Minibinder variants against glycine cleavage system H protein

Target, the glycine cleavage system H protein from Pseudomonadota: MHSDYPEDRLYHPDALWLMPQGDGEALIGINHHAQKSLGPVMFVDLPRVGAGIRQHAPLGTIESRKAVSDMIAPASGTVLAVNPRLRGEPALLNSDPYGEGWALRVRLAAPADSSGLLAAGDYVKQLVGTGGR

Starting minibinder, 87 residues: MERRTKLTLANGRDLYIEATKRRSRSGRPYFLLALEDEDGNALHYFSEDAEEDEELDEERFRELSREFVEILRERFPEYASLRIEFE

Predicted structure:
């Protein structure tokens, strides 16, 4: 269970995970629940470096055979980098969503702990309580 | 335009790459390649940005297919012997 939701990052039921990196930066990606629900990913449409993202708003999309889903920003900030491997290897979102399948690196507009995101334990409790699995 | 090529494994199993040009929800053009088995089931995907007027011509298709196979060989031991048959 812990490996499905690493303890070193923050979660939200409707948004991407966020992992603080220090110096006001963070990595952002999809969590285990999201990649499982999507199935094999075909294409990921990510914002360009320098674009702004706004908490709770779409920042991009993921396309799979089953669905086209919005990627909802977990926090506001500015895009510093996008994962260059996701173009050629979109399945990294499925196989390694917390590692090599990272999506964005951003400069946060506010500290990560002010964003109302959940620690892994609280997020998992929320999933179990709603039957999410 | 769709393009297709056959791949073989050392064990004699045949696989195929099917490639098409598509548009994302936001309207951005891209090339999508799918590794398929003999029954047409998609096993893996590769995608790459396309220019608005860029065709998926023979040269581009071969280039993308080689890149895809390189990734498959590197990522998955079962595909280490994968070979492209351009004919």
């Amino acid at each position: 269970m812990h490996s499905d939701y690493p303890e070193d990052r923050l979660y939200h039921p409707d948004a991407l995970w966020l992992m603080p990196q220090g110096d006001g930066e963070a990595l952002i990606g999809i969590n285990h629940h999201a990649q499982k629900s999507l199935g094999p990913v075909m294409f990921v449409d990510l914002p360009r470096v320098g674009a702004g993202i706004r908490q709770h708003a779409p920042l991009g999309t993921i396309e799979s055979r089953k669905a086209v889903s919005d990627m909802i920003a977990p926090a506001s900030g500015t895009v510093l980098a996008v994962n260059p491997r996701l173009r050629g290897e979109p399945a990294l979102l499925n196989s390694d969503p917390y590692g090599e399948g990272w999506a964005l690196r951003v400069r946060l507009a506010a500290p990560a702990d002010s964003s109302g995101l959940l620690a892994a334990g609280d997020y998992v409790k929320q999933l179990v309580g709603t039957g999410g699995r | 335009m769709e393009r297709r090529t056959k791949l073989t494994l050392a064990n004699g199993r045949d696989l195929y790459i099917e490639a098409t040009k598509r548009r994302s929800r936001s309207g951005r053009p891209y090339f999508l390649l799918a590794l398929e088995d003999e029954d047409g089931n998609a096993l893996h995907y590769f995608s790459e940005d396309a220019e608005e007027d860029e065709e998926l011509d023979e040269e581009r298709f071969r280039e993308l297919s080689r890149e895809f196979v390189e990734i498959l060989r590197e990522r998955f031991p079962e595909y280490a012997s994968l070979r492209i048959e351009f004919e």

The target site has a hydrophobic patch at Met42 and Phe43, the acidic residues Asp45, Glu63 and Asp70, and a mostly helical stretch from Arg85 to Pro90. The binder meets it with strands 2 to 4, a loop and a helix. All structures and binding effects here are predictions, not measurements. Each mutant is made from and compared with the parent, the best design so far.

Binding is evaluated for F46I, which is predicted to hurt it badly. Binder Phe46, on strand 4, lies against target Gly88, and the mutant has no reliable pose. Glycine leaves the backbone exposed, and a flat ring probably covers it better than branched isoleucine. The parent stays.

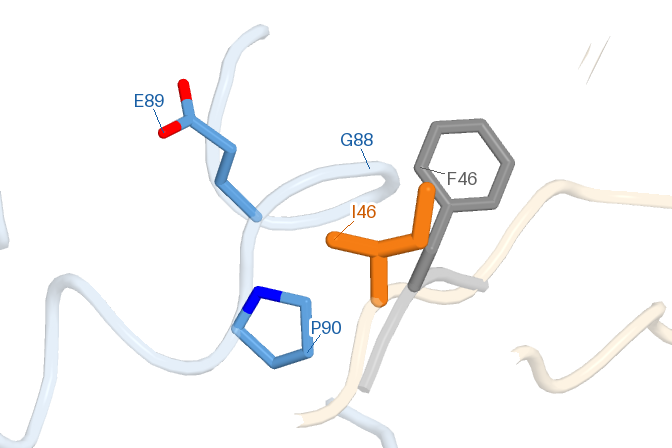
F46I near target Gly88, Glu89 and Pro90, with the old side chain gray, the new one orange and target residues blue. Throughout, dashed lines are the polar contacts of just the one model drawn; a bond that most other predictions lack is treated as absent in the text.

The Y30E, R75D mutant loses much of its predicted affinity and is dropped. Binder Tyr30, on strand 3, touches target Phe43 and hydrogen-bonds to target Glu63, while the binder's helical Arg75 pairs with target Glu100. No dependable complex emerges. Both replacements put acids near acids, so either could cause repulsion.

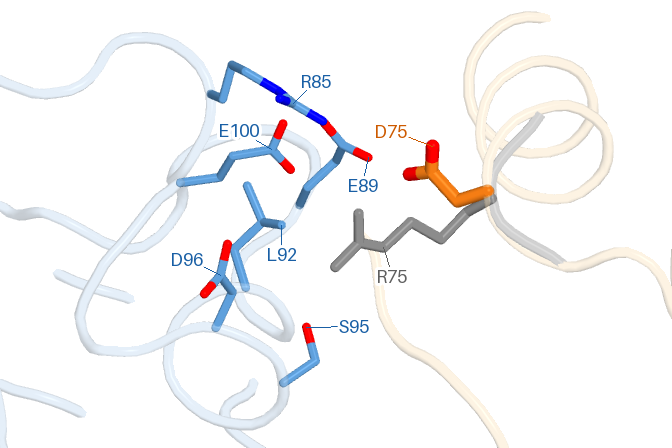
R75D laid onto the parent's pose, near target Arg85, Glu89 and Glu100.

The model suggests that R22V leaves affinity far lower. Binder Arg22, on strand 2, only grazes target Met42 and Glu63, yet the mutant cannot be placed with confidence. Such light contacts explain little, though lost attraction to the acid may contribute. Arginine stays.

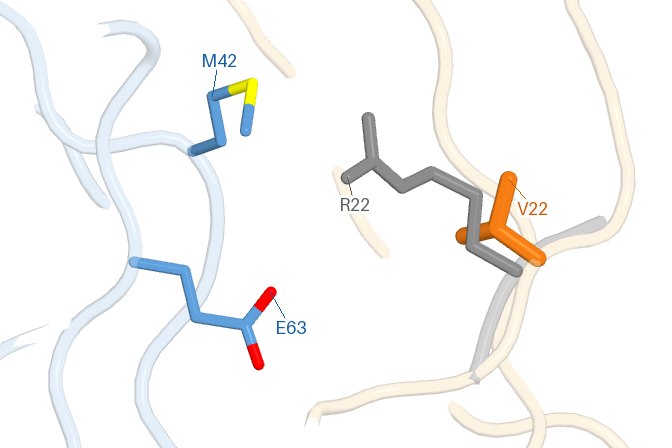
R22V beside target Met42 and Glu63.

Here F46W with S47Q keeps computed binding about steady. On binder strand 4, Trp46 still covers target Gly88. Binder Gln47 trades serine's hydrogen bonds to the backbone of target Met42 and Arg87 for one to Val44, touches Phe43 and Arg87, and retains the main-chain bond with Arg87. Gains and losses elsewhere may offset each other. The parent stays.

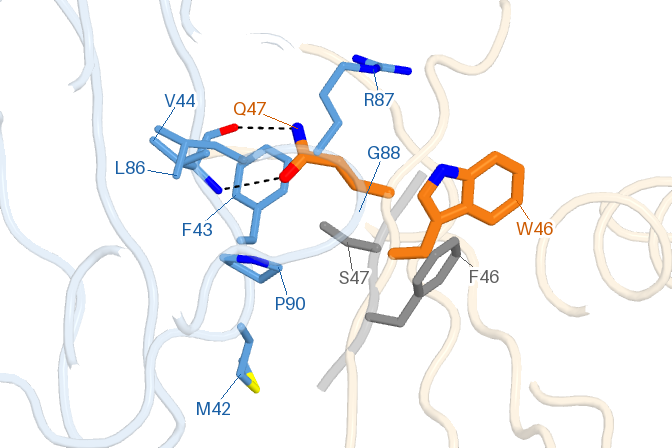
S47Q and F46W among target Met42, Phe43, Val44, Arg87 and Gly88.

Applied to the parent, K6R with S24A strongly favors predicted binding. Binder position 6, on strand 1, has no lasting target contact either way. On strand 2, Ala24 touches target Phe43 as serine did, and binder Arg75 gains contact with target Glu89. Alanine may suit its nonpolar neighbor better, but the two effects are not separated. Both replacements carry forward.

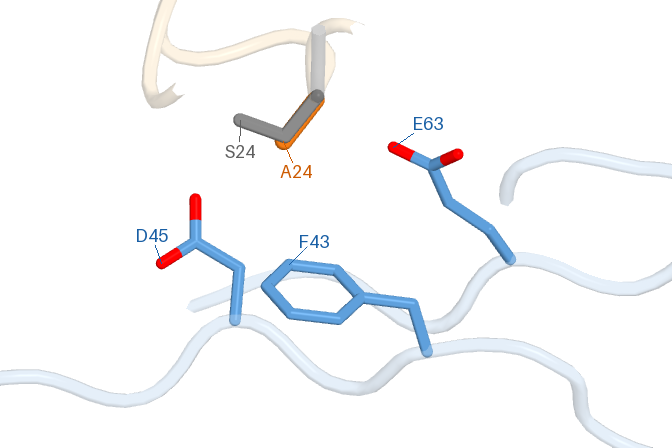
S24A near target Phe43, Asp45 and Glu63.

For F46R, modelled binding deteriorates sharply relative to the parent. The binder gives up its ring over target Gly88, and no trustworthy pose results. A flexible cation seems a poor substitute, especially near target Arg87. The mutant is dropped.

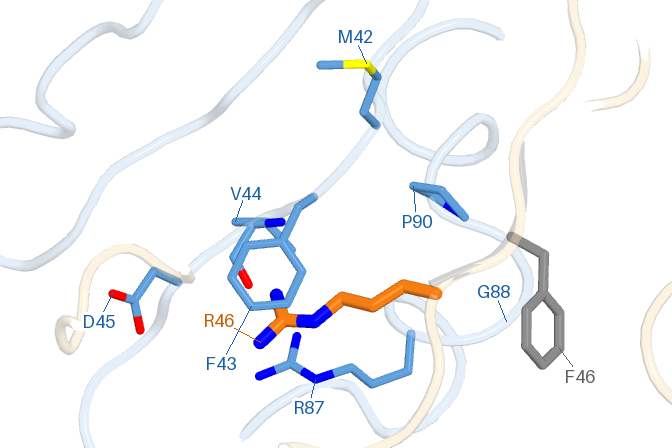
F46R laid onto the parent's pose, near target Phe43, Arg87 and Gly88.

Binding is evaluated for R28G with R75F, which hurts it greatly in the prediction. In the parent, Arg28 on strand 3 forms a salt bridge with target Asp45, and helical Arg75 now forms one with target Glu89. The mutant can make neither and has no settled pose; either loss could be responsible. Both arginines stay.

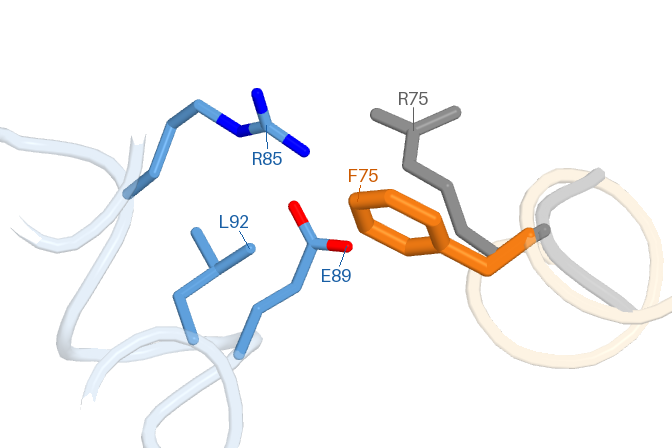
R75F laid onto the parent's pose, near target Arg85, Glu89 and Leu92.

The S47I mutant loses a great deal of expected affinity and is set aside. Binder Ser47 hydrogen-bonds to the backbone of target Met42 and Arg87, whereas isoleucine yields no reliable complex. A branched, nonpolar side chain probably fits poorly among backbone groups that serine and glutamine can both engage.

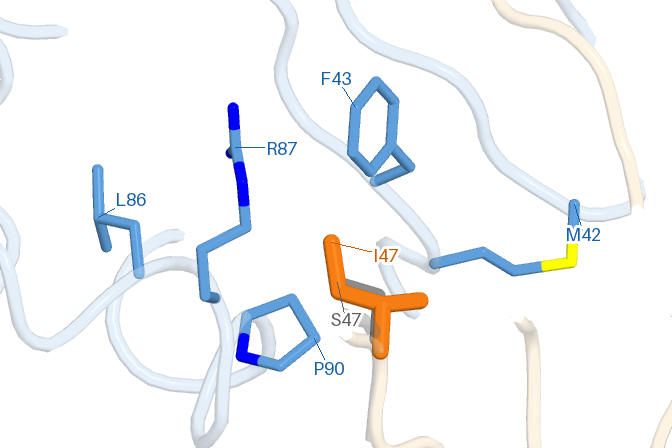
S47I laid onto the parent's pose, near target Met42, Phe43 and Arg87.

The model suggests that Y30V with E63S leaves affinity much lower. Binder Val30 still touches target Phe43 but lacks tyrosine's hydrogen bond to target Glu63, and binder Ser47 loses its bond to target Met42. The binder's own position 63, on the helix, makes no steady contact either way. Valine may be too short to cover the patch well, though it is not tested alone. The parent stays.

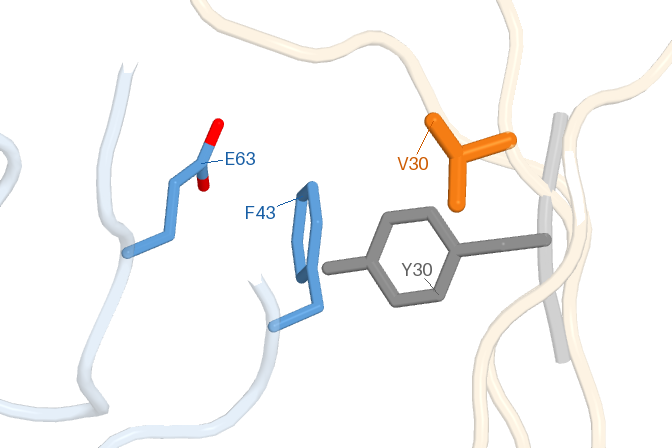
Y30V beside target Phe43 and Glu63.

Here E36Y with E48Y lowers predicted binding steeply. Binder Glu36, on strand 3, has no persistent contact, and Glu48, on strand 4, only brushes target Arg87. These contacts do not explain why the mutant lacks a convincing pose. Neither replacement is kept.

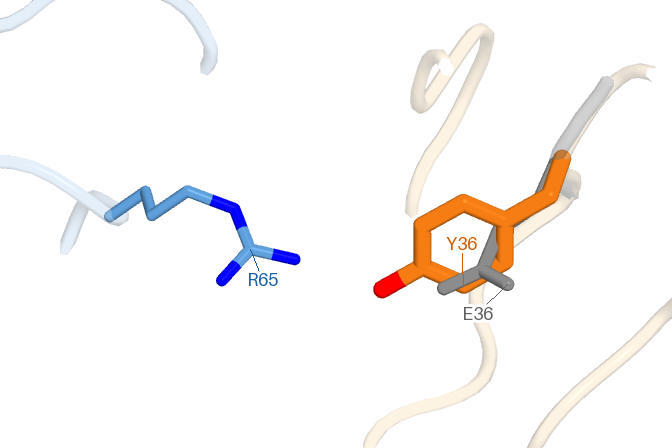
E36Y laid onto the parent's pose, near target Arg65.

Applied to the parent, D49Q strongly disfavors modelled binding. Binder Asp49, on strand 4, rests against target Arg87 in a salt bridge, and with glutamine the placement becomes uncertain. Loss of the negative charge is a plausible cause. Aspartate stays.

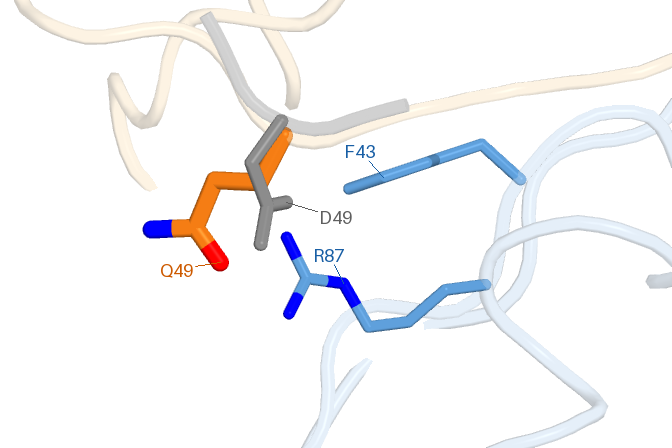
D49Q near target Phe43 and Arg87.

For Y30L, predicted binding improves relative to the parent. Binder Leu30 keeps contact with target Phe43, which binder Arg22 and Leu32 now also touch, while Ala24 shifts to target Asp45. Hydrogen bonds from binder position 30 to target Glu63 and from binder Ser47 to target Met42 disappear, so better nonpolar packing seems to outweigh them. This mutant becomes the parent.

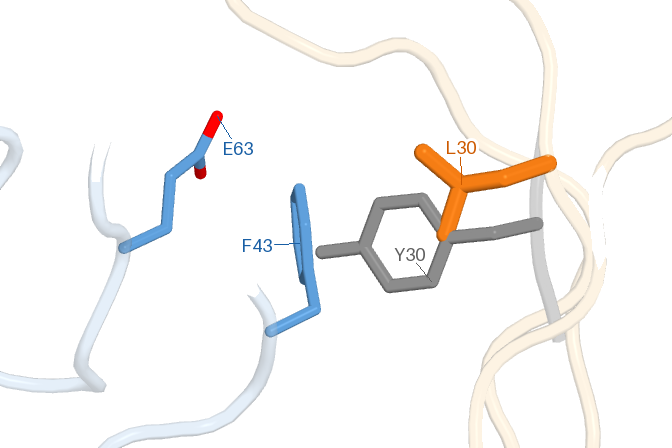
Y30L beside target Phe43 and Glu63.

Binding is evaluated for R22N, which is computed to hurt it severely. Binder Arg22 now lies against target Phe43 and pairs with target Glu63. Asparagine gives no dependable pose, probably because, like valine, it lacks both reach and charge. The parent stays.

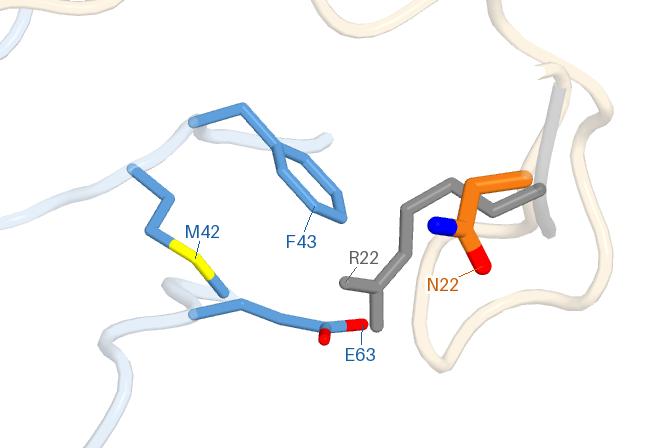
R22N laid onto the parent's pose, near target Met42, Phe43 and Glu63.

The H44R, D57T, E63S mutant gains predicted affinity. These binder positions sit on strand 4, a loop and the helix, respectively. None steadily touches the target before or after, so contacts do not account for the gain. All three replacements carry forward.

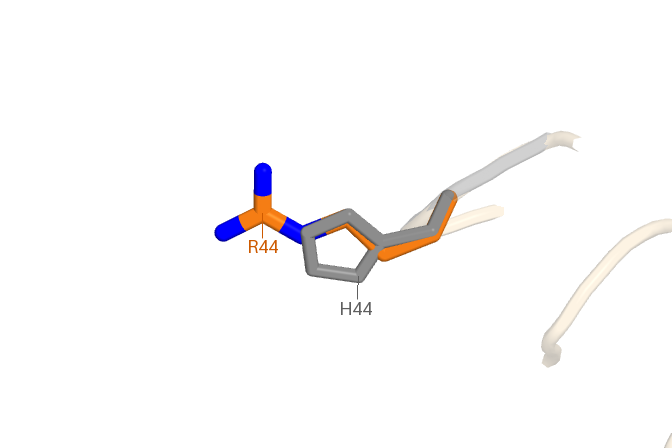
H44R, with no target residue close enough to be drawn.

The model suggests that R25Y with F76I leaves affinity about where it was. Both are binder loop positions. Tyr25 keeps arginine's backbone hydrogen bond to target Glu63 and its packing against Val68, but loses the Asp70 salt bridge, Thr61 contact and Val68 hydrogen bond. Binder position 76 loses a faint contact with target Glu89, while binder Ala24 regains target Phe43. The salt bridge appears dispensable here, but the parent stays.

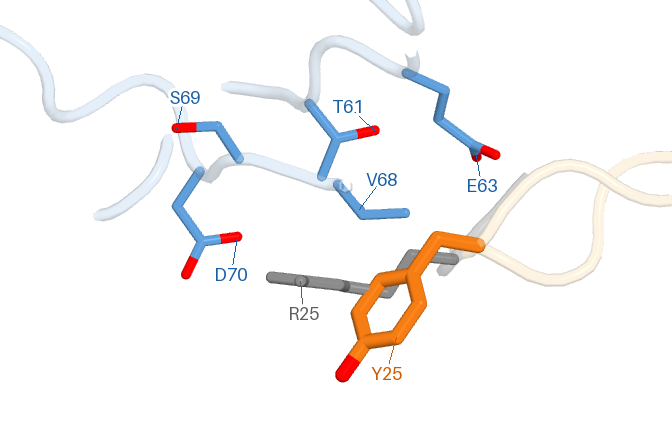
R25Y among target Thr61, Glu63, Val68 and Asp70.

Here R25K, F46M and R75Q together lower computed binding sharply. In the parent, Arg25 pairs with target Asp70, Phe46 covers target Arg87 and Gly88, and Arg75 pairs with target Glu89. The mutant has no credible pose and is dropped. Losing the ring fits earlier results, but no single cause is isolated.

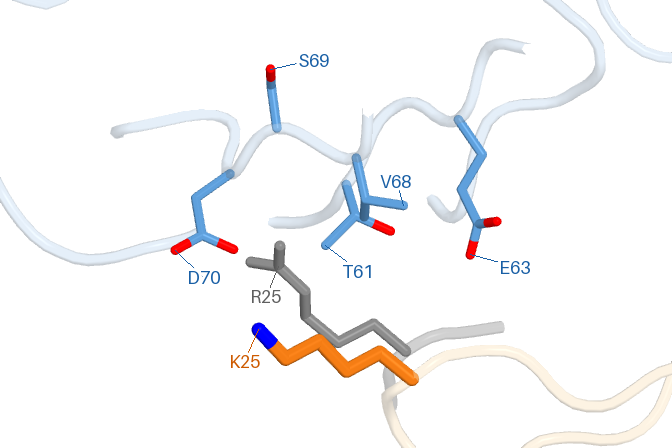
R25K laid onto the parent's pose, near target Glu63, Val68 and Asp70.

Applied to the parent, L32Y with F68S heavily disfavors predicted binding. Binder Leu32, on strand 3, sits against target Met42 and Phe43, while helical Phe68 hardly reaches target Gly88. No reliable complex results. Tyrosine may crowd the patch, or serine may loosen the binder's own packing. Neither is kept.

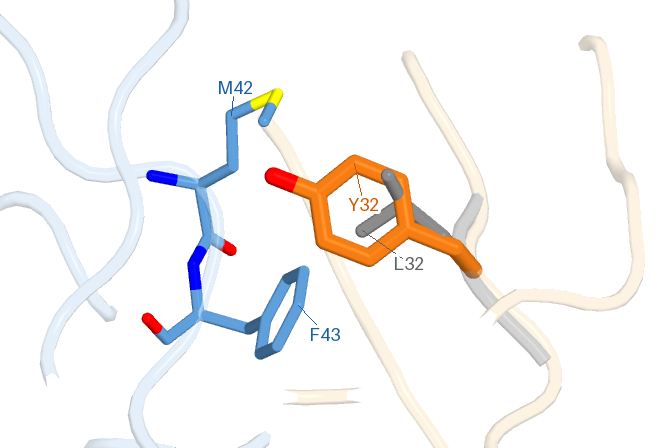
L32Y laid onto the parent's pose, beside target Met42 and Phe43.

For F46M, E67R and S81D together, expected binding deteriorates greatly. Binder Met46 touches target Gly88 but not Arg87. That target arginine also loses salt bridges from the binder's helical position 67 and from Glu48, while gaining one from binder Asp49. Binder loop position 81 has no steady contact either way. Both ring loss and charge reversal could contribute. The parent stays.

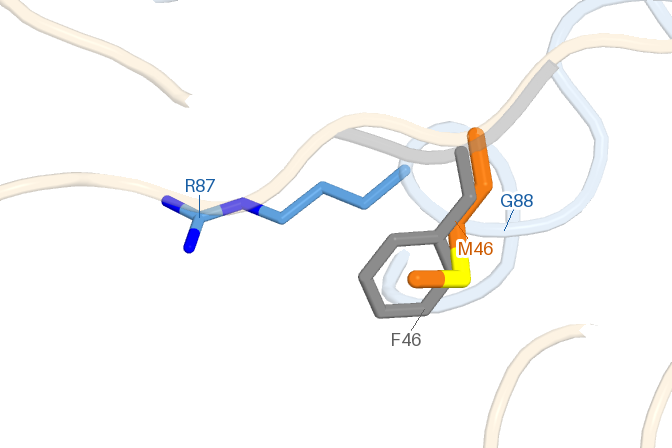
F46M beside target Arg87 and Gly88.

The best design overall carries K6R, S24A, Y30L, H44R, D57T and E63S. It is predicted to bind far better than the start, with a confidently modelled interface.

Final sequence: MERRTRLTLANGRDLYIEATKRRARSGRPLFLLALEDEDGNALRYFSEDAEEDEELTEERFRSLSREFVEILRERFPEYASLRIEFE

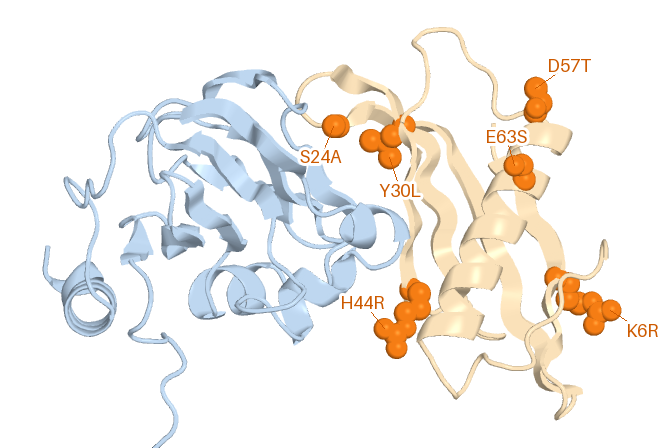
The whole final complex, target pale blue and binder pale orange, with side chains that differ from the start as orange spheres.

The predictions favor a nonpolar center, with binder leucines at 30 and 32 over target Met42 and Phe43, and an aromatic ring at 46 over target Arg87 and Gly88. Binder position 47 suits a polar side chain that can engage the target backbone. Alanine at 24 is favored, though tested only alongside K6R.

Around this center, the predictions favor complementary charge. Binder Arg22, Arg28 and Arg75 face target Glu63, Asp45 and Glu89, respectively, and binder acids at 48, 49 and 67 lie near target Arg87. Single replacements support binder Arg22 and Asp49 most directly, although the latter's salt bridge is absent from the final model. Binder position 25 appears to accept either arginine or tyrosine. The changes to avoid in the binder are nonaromatic residues at 46, short neutral ones at 22, isoleucine at 47 and glutamine at 49, and, less certainly, valine or glutamate at 30 and tyrosine at 32.